# Mutating a minibinder against a Microbacterium sigma factor

A tryptophan, accompanied by phenylalanine and tyrosine rings, marks a helical surface on the target, a sigma-70 family RNA polymerase sigma factor from an unclassified Microbacterium. The sequence used here may be one domain of that protein.

Target sequence: MAARSETAGTTGILNTRSEQRQAEKRRVFDPLFSRYWLPVTRHVECYLDVDAEVYEVVAQVFQIAWERLRPARPGGLTWLLRIAEGVLRDRRRRGGLREPVLDAVHKNVVTNPAEASTLDRRDVLQAMARLNERERRVVVLTYWDGLSTGEAAEVMRSRPGAVRATLRRAREKLRDALEGGSQW

Starting minibinder, 93 residues: SIKEELYELIKFLKTVDLKEEKDRKILEEKRKKLQKLFIEIKNEEPSKEELRKIRKIVQEIIKLLEEKASAKDSAVVYALKFFDEKLKELINQ

The binder meets the surface around target Trp37 with helices 1 and 4. Each variant is compared with the baseline, the best design so far. However plausible they look, all structures and binding effects here are computed, not measured.

## A75R

Should the A75R variant be considered a downgrade from the starting baseline?

Result: Yes, a large predicted downgrade. Binder Ala75, in helix 4, rests against target Ala59, and with arginine there the binder has no reliable placement. A long, charged side chain probably suits this nonpolar spot poorly.

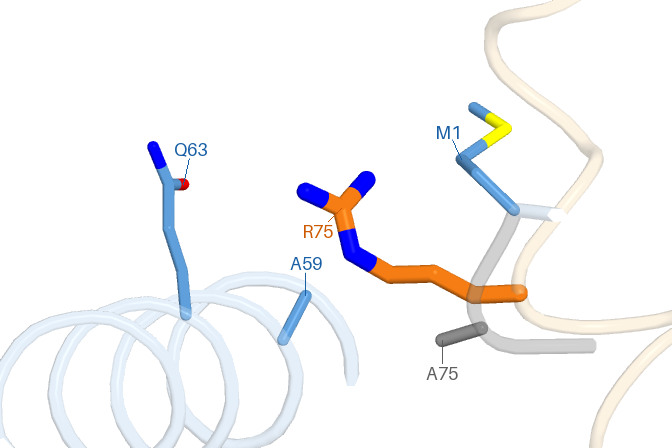
A75R, with the old side chain in gray, the new one in orange, and target Met1, Ala59 and Gln63 in blue. The close-ups each come from a single predicted structure, whose polar contacts are dashed; the text goes by what most predictions agree on, which may be fewer bonds.

## K86R

Does K86R disrupt the binder's association with the target?

Result: No, predicted association is about the same. Binder Lys86, in helix 4, only grazes target Ser34, and arginine finds no lasting contact, so little seems to be at stake. The baseline keeps lysine.

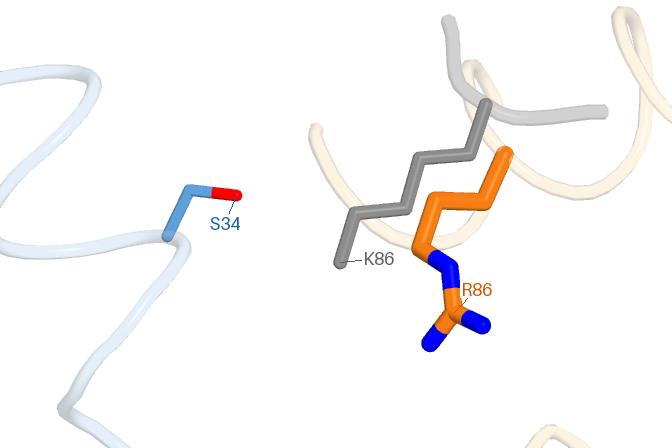
K86R beside target Ser34.

## E44K

Does E44K weaken binding?

Result: No, it strengthens predicted binding and joins the baseline. Neither glutamate nor lysine at this binder loop position touches the target consistently, so the contacts do not explain the gain.

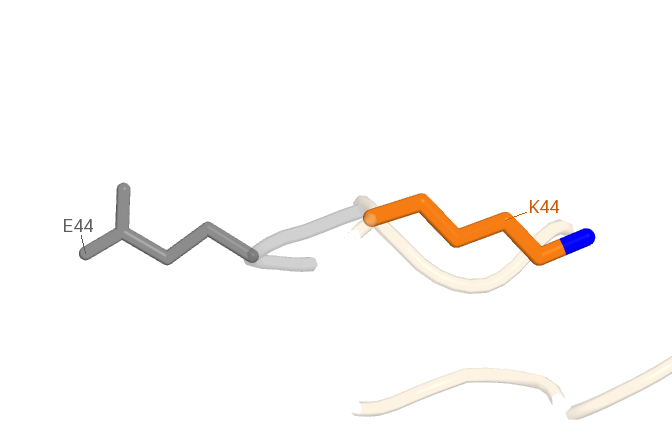
E44K, with the old binder laid onto the new pose and no target residue close enough to draw.

## E8S

By the best estimate, does E8S strengthen, weaken or preserve binding?

Result: It strengthens computed binding and is carried forward. Binder Glu8, in helix 1, touches target Trp37 and Leu38 but lies near the like-charged target Glu45. Serine keeps the Trp37 contact and a backbone hydrogen bond to target Tyr55, giving up Leu38 and the side-chain bond to Tyr55. Relief of charge repulsion may outweigh those losses.

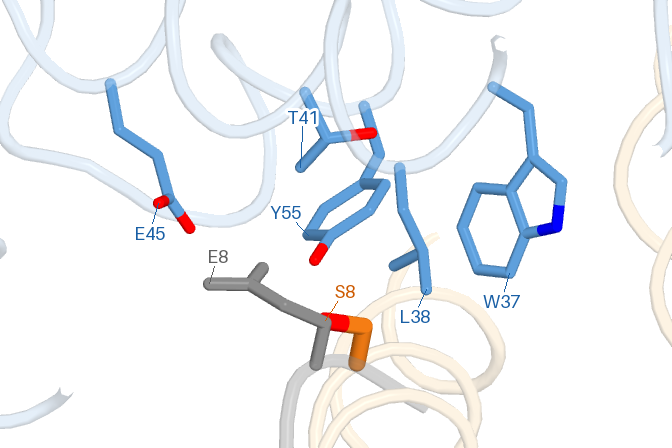
E8S among target Trp37, Leu38, Thr41, Glu45 and Tyr55.

## E4W

In the model, does E4W tighten or loosen the complex?

Result: It loosens the modelled complex. Binder Glu4, in helix 1, forms a salt bridge with target Arg42. Tryptophan instead lies against target Arg42, Thr111 and Asn112, and the binder shifts. The new packing apparently cannot make up for the original arrangement.

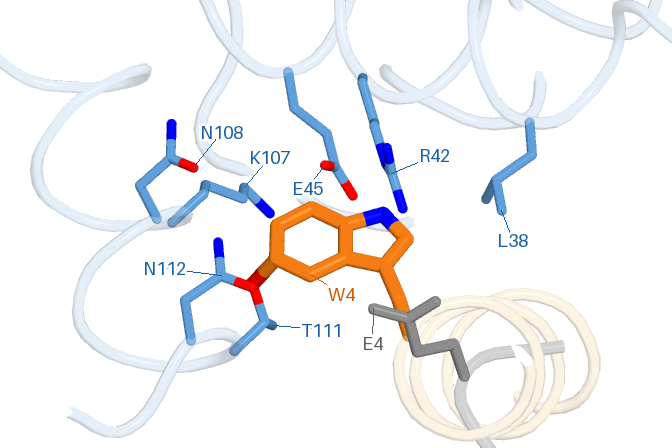
E4W near target Arg42, Thr111 and Asn112.

## S8L

Is the S8L variant a downgrade from the baseline?

Result: Yes, a severe one in the prediction. Leucine touches target Trp37, Leu38 and Thr41, but the backbone hydrogen bond to target Tyr55 disappears. Since serine also outperforms glutamate, a small side chain may let helix 1 sit more snugly.

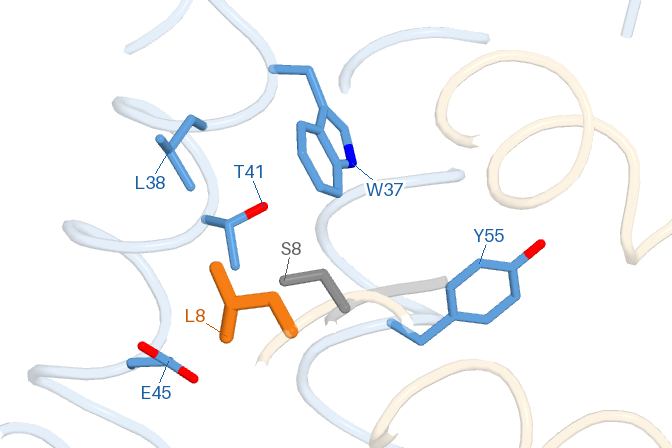
S8L among target Trp37, Leu38, Thr41 and Tyr55.

## L9I

Does L9I disrupt association with the target?

Result: No, modelled association is essentially unaffected. At this helix 1 position, leucine and isoleucine both lean on target Trp37, whose broad ring seems to accept either hydrophobic shape. Leucine stays.

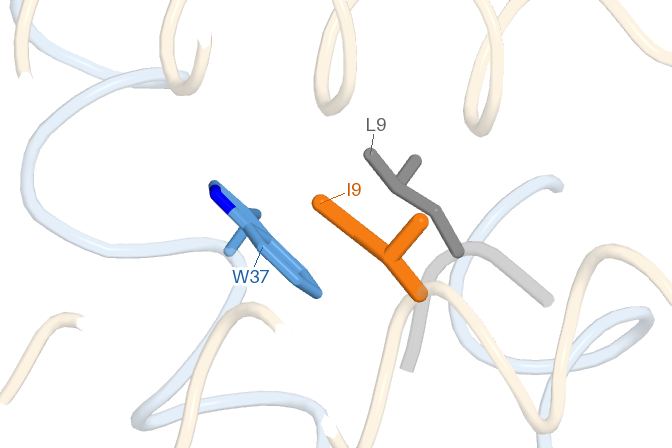
L9I beside target Trp37.

## F82K

Does F82K weaken binding?

Result: Yes, predicted binding falls sharply. Binder Phe82, in helix 4, lies across target Asp30, Phe33 and Ser34. Lysine trades that packing for a salt bridge with Asp30, probably a poor return for uncovering the target's aromatic ring.

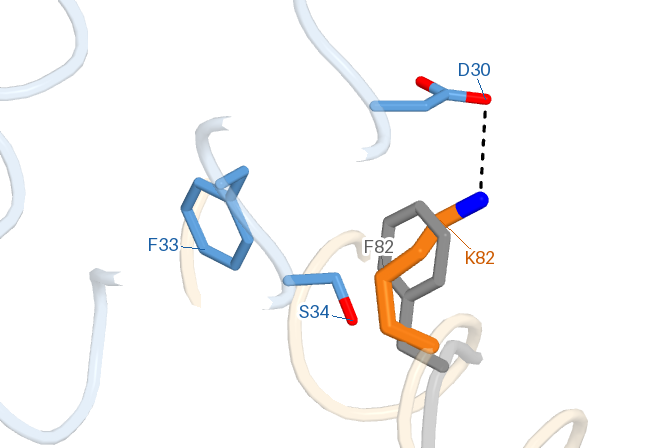
F82K with target Asp30, Phe33 and Ser34.

## E5M

Is E5M expected to strengthen, weaken or preserve binding?

Result: It greatly weakens binding, by this prediction. Binder Glu5, in helix 1, sits against target Trp37, whereas the methionine variant yields no dependable model of the complex. The position may prefer a water-friendly tip, but the contacts do not explain so large a loss.

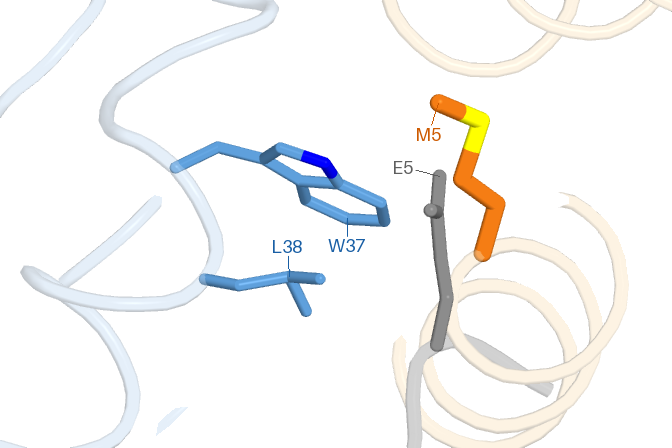
E5M near target Trp37 and Leu38.

## A79R

Does A79R tighten or loosen the computed complex?

Result: It loosens the computed complex drastically. Binder Ala79, in helix 4, nestles against target Phe33 and Trp37, and with arginine no convincing binding arrangement emerges. The space by those rings likely fits a methyl group but not a bulky, charged chain.

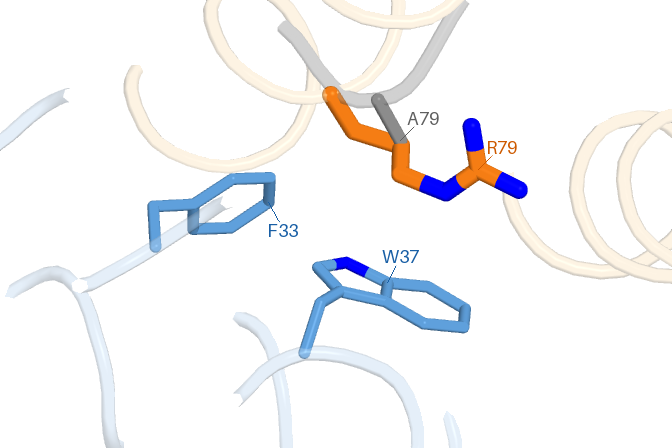
A79R with target Phe33 and Trp37.

## E4H

Should the E4H variant count as a downgrade?

Result: Yes, a predicted downgrade. Histidine loses the salt bridge and merely brushes target Arg42 and Asn112, and the binder moves again. Both ring replacements fare worse than glutamate, suggesting that its charge or flexibility helps seat helix 1.

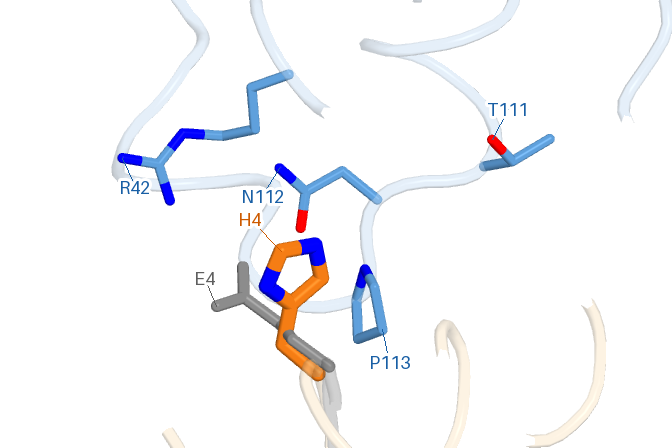
E4H near target Arg42, Thr111, Asn112 and Pro113.

## F82L

Does F82L disrupt the binder's association?

Result: Yes, predicted association suffers. Leucine still reaches target Asp30, Phe33 and Ser34, and hydrogen bonds appear from binder Ser8 to target Arg42 and from binder Lys86 to target Ser34. The loss is milder than with lysine, so hydrophobicity probably helps, while phenylalanine's flat ring fits better still.

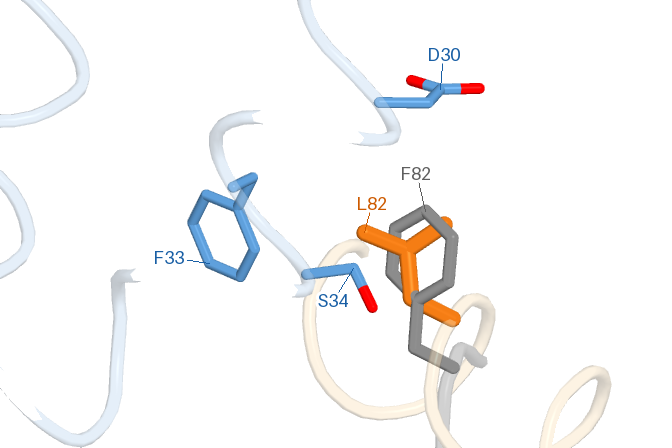
F82L with target Asp30, Phe33 and Ser34.

## A75L

Does A75L weaken binding?

Result: No, it strengthens predicted binding and enters the baseline. Binder Ala75 touches target Phe33 and Ala59 at this stage. Leucine keeps both, extends to target Tyr55 and Val58, and gains a backbone hydrogen bond to Tyr55. It appears to fill a hydrophobic hollow, so arginine's trouble here is unlikely to be size alone.

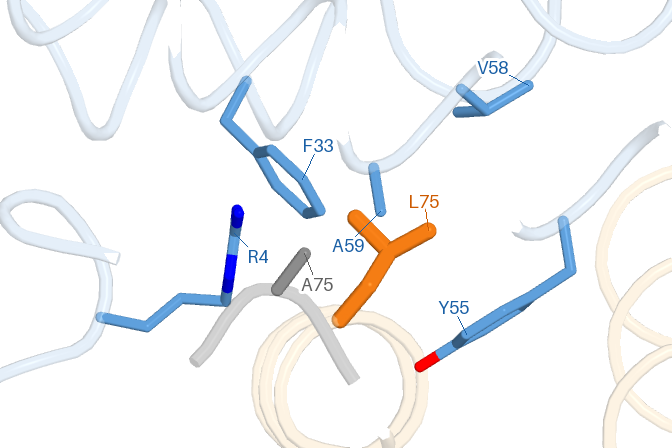
A75L among target Phe33, Tyr55, Val58 and Ala59.

## F12W

By the best estimate, does F12W strengthen, weaken or preserve binding?

Result: It preserves computed binding. Binder Phe12, in helix 1, contacts target Trp37, Thr41, Val54 and Tyr55. Tryptophan exchanges Val54 for target Val58, while binder Asp73 loses its backbone hydrogen bond to Tyr55. The larger ring seems to offer no net benefit, and phenylalanine remains.

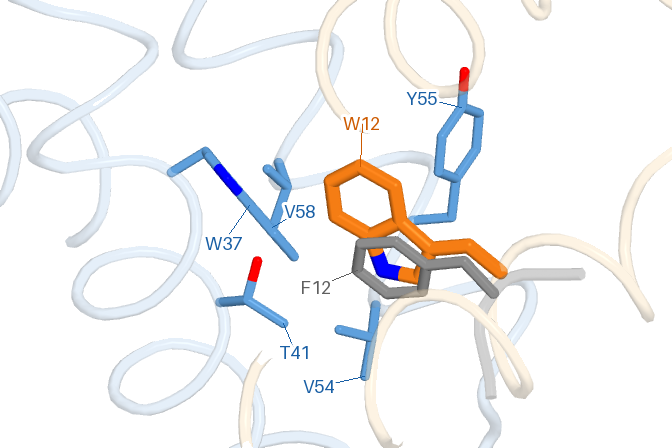
F12W among target Trp37, Thr41, Val54, Tyr55 and Val58.

## E5K

In the model, does E5K tighten or loosen the complex?

Result: Neither; the modelled complex is about as tight, and glutamate stays. Both side chains lie along target Trp37 and Leu38, so the sign of the charge appears unimportant. Given the methionine result, a carbon stem with a charged end may be what suits this position.

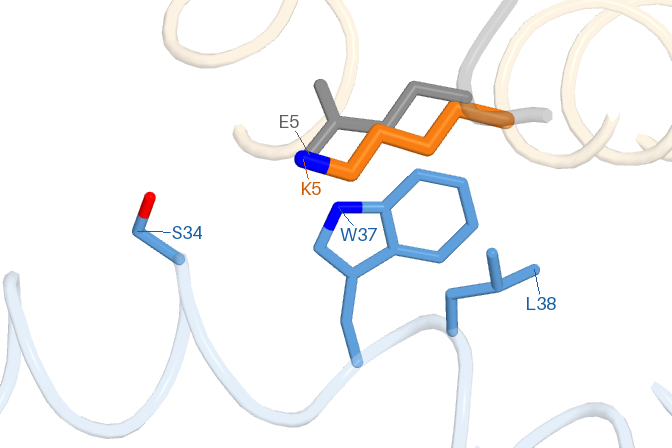
E5K near target Ser34, Trp37 and Leu38.

## I57T

Is the I57T variant a downgrade from the baseline?

Result: No, it is predicted to be a lateral move and is not kept. Neither residue at this helix 3 position holds a target contact. Elsewhere, binder Glu4 loses its salt bridge with target Arg42, and binder Lys11 comes near that like charge. The lack of a penalty suggests that the bridge alone does not explain the preference for Glu4.

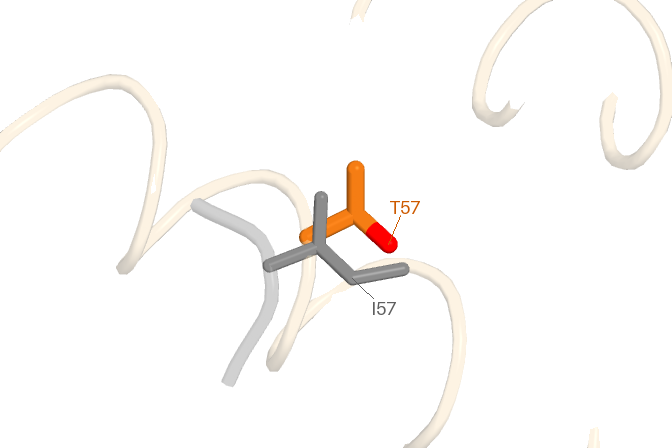
I57T, with no target residue near enough to show.

## L75M

Does L75M disrupt association with the target?

Result: No, predicted association holds steady. Methionine retains leucine's contacts with target Phe33, Tyr55, Val58 and Ala59, along with the backbone hydrogen bond to Tyr55. Either nonpolar chain seems to fill the space, and the baseline keeps leucine.

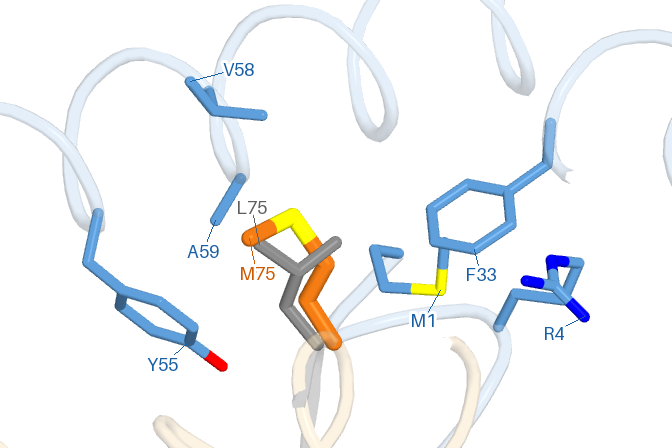
L75M among target Phe33, Tyr55, Val58 and Ala59.

## S8T

Does S8T weaken binding?

Result: No, modelled binding looks unaffected, and serine is retained. In this baseline, binder Ser8 touches only target Trp37, and threonine adds target Leu38. An extra methyl group appears tolerable while the side chain remains small and polar.

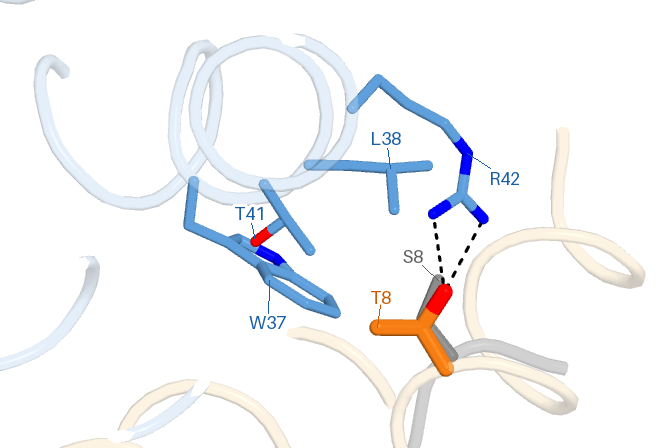
S8T with target Trp37, Leu38, Thr41 and Arg42.

## The final design

The best design overall carries E44K, E8S and A75L. It is predicted to bind far better than the starting design, and its interface is modelled with confidence.

Final sequence: SIKEELYSLIKFLKTVDLKEEKDRKILEEKRKKLQKLFIEIKNKEPSKEELRKIRKIVQEIIKLLEEKASAKDSLVVYALKFFDEKLKELINQ

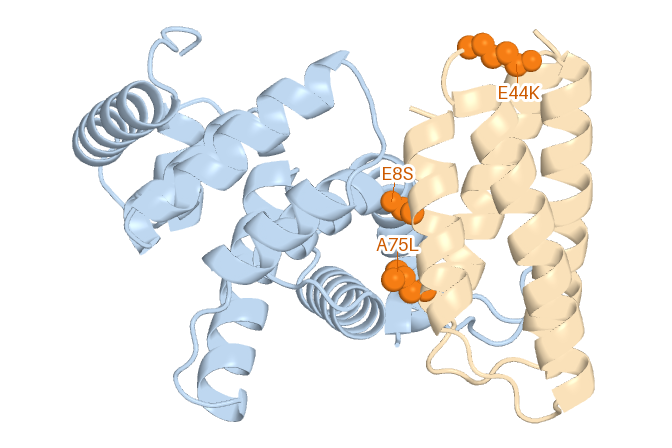
The whole final complex, with the target in pale blue, the binder in pale orange, and the side chains that differ from the start as orange spheres.

## What does this target want from a binder?

The predictions favor close, largely nonpolar packing around target Phe33, Trp37 and Tyr55. On binder helix 4, that means leucine or methionine at 75, a small residue such as alanine at 79, and phenylalanine at 82. On helix 1, they favor serine or threonine at 8 and accept leucine or isoleucine at 9 and phenylalanine or tryptophan at 12. Glutamate is the best residue tried at 4, while either glutamate or lysine serves at 5. Lysine at loop position 44 also helps, for reasons the contacts leave open.

In the final model, the backbone of binder Lys72, Asp73, Leu75 and Val76 hydrogen bonds to target Tyr55. Binder Tyr78 meets target Phe29, Asp30 and Phe33, and binder Lys11 pairs with target Glu45, though no variant tests these two side chains.

The predictions argue against arginine at binder positions 75 and 79, lysine or leucine at 82, leucine or glutamate at 8, methionine at 5, and tryptophan or histidine at 4. A new salt bridge or extra contact does not guarantee a predicted gain, especially when it costs the close fit against the target's aromatic rings.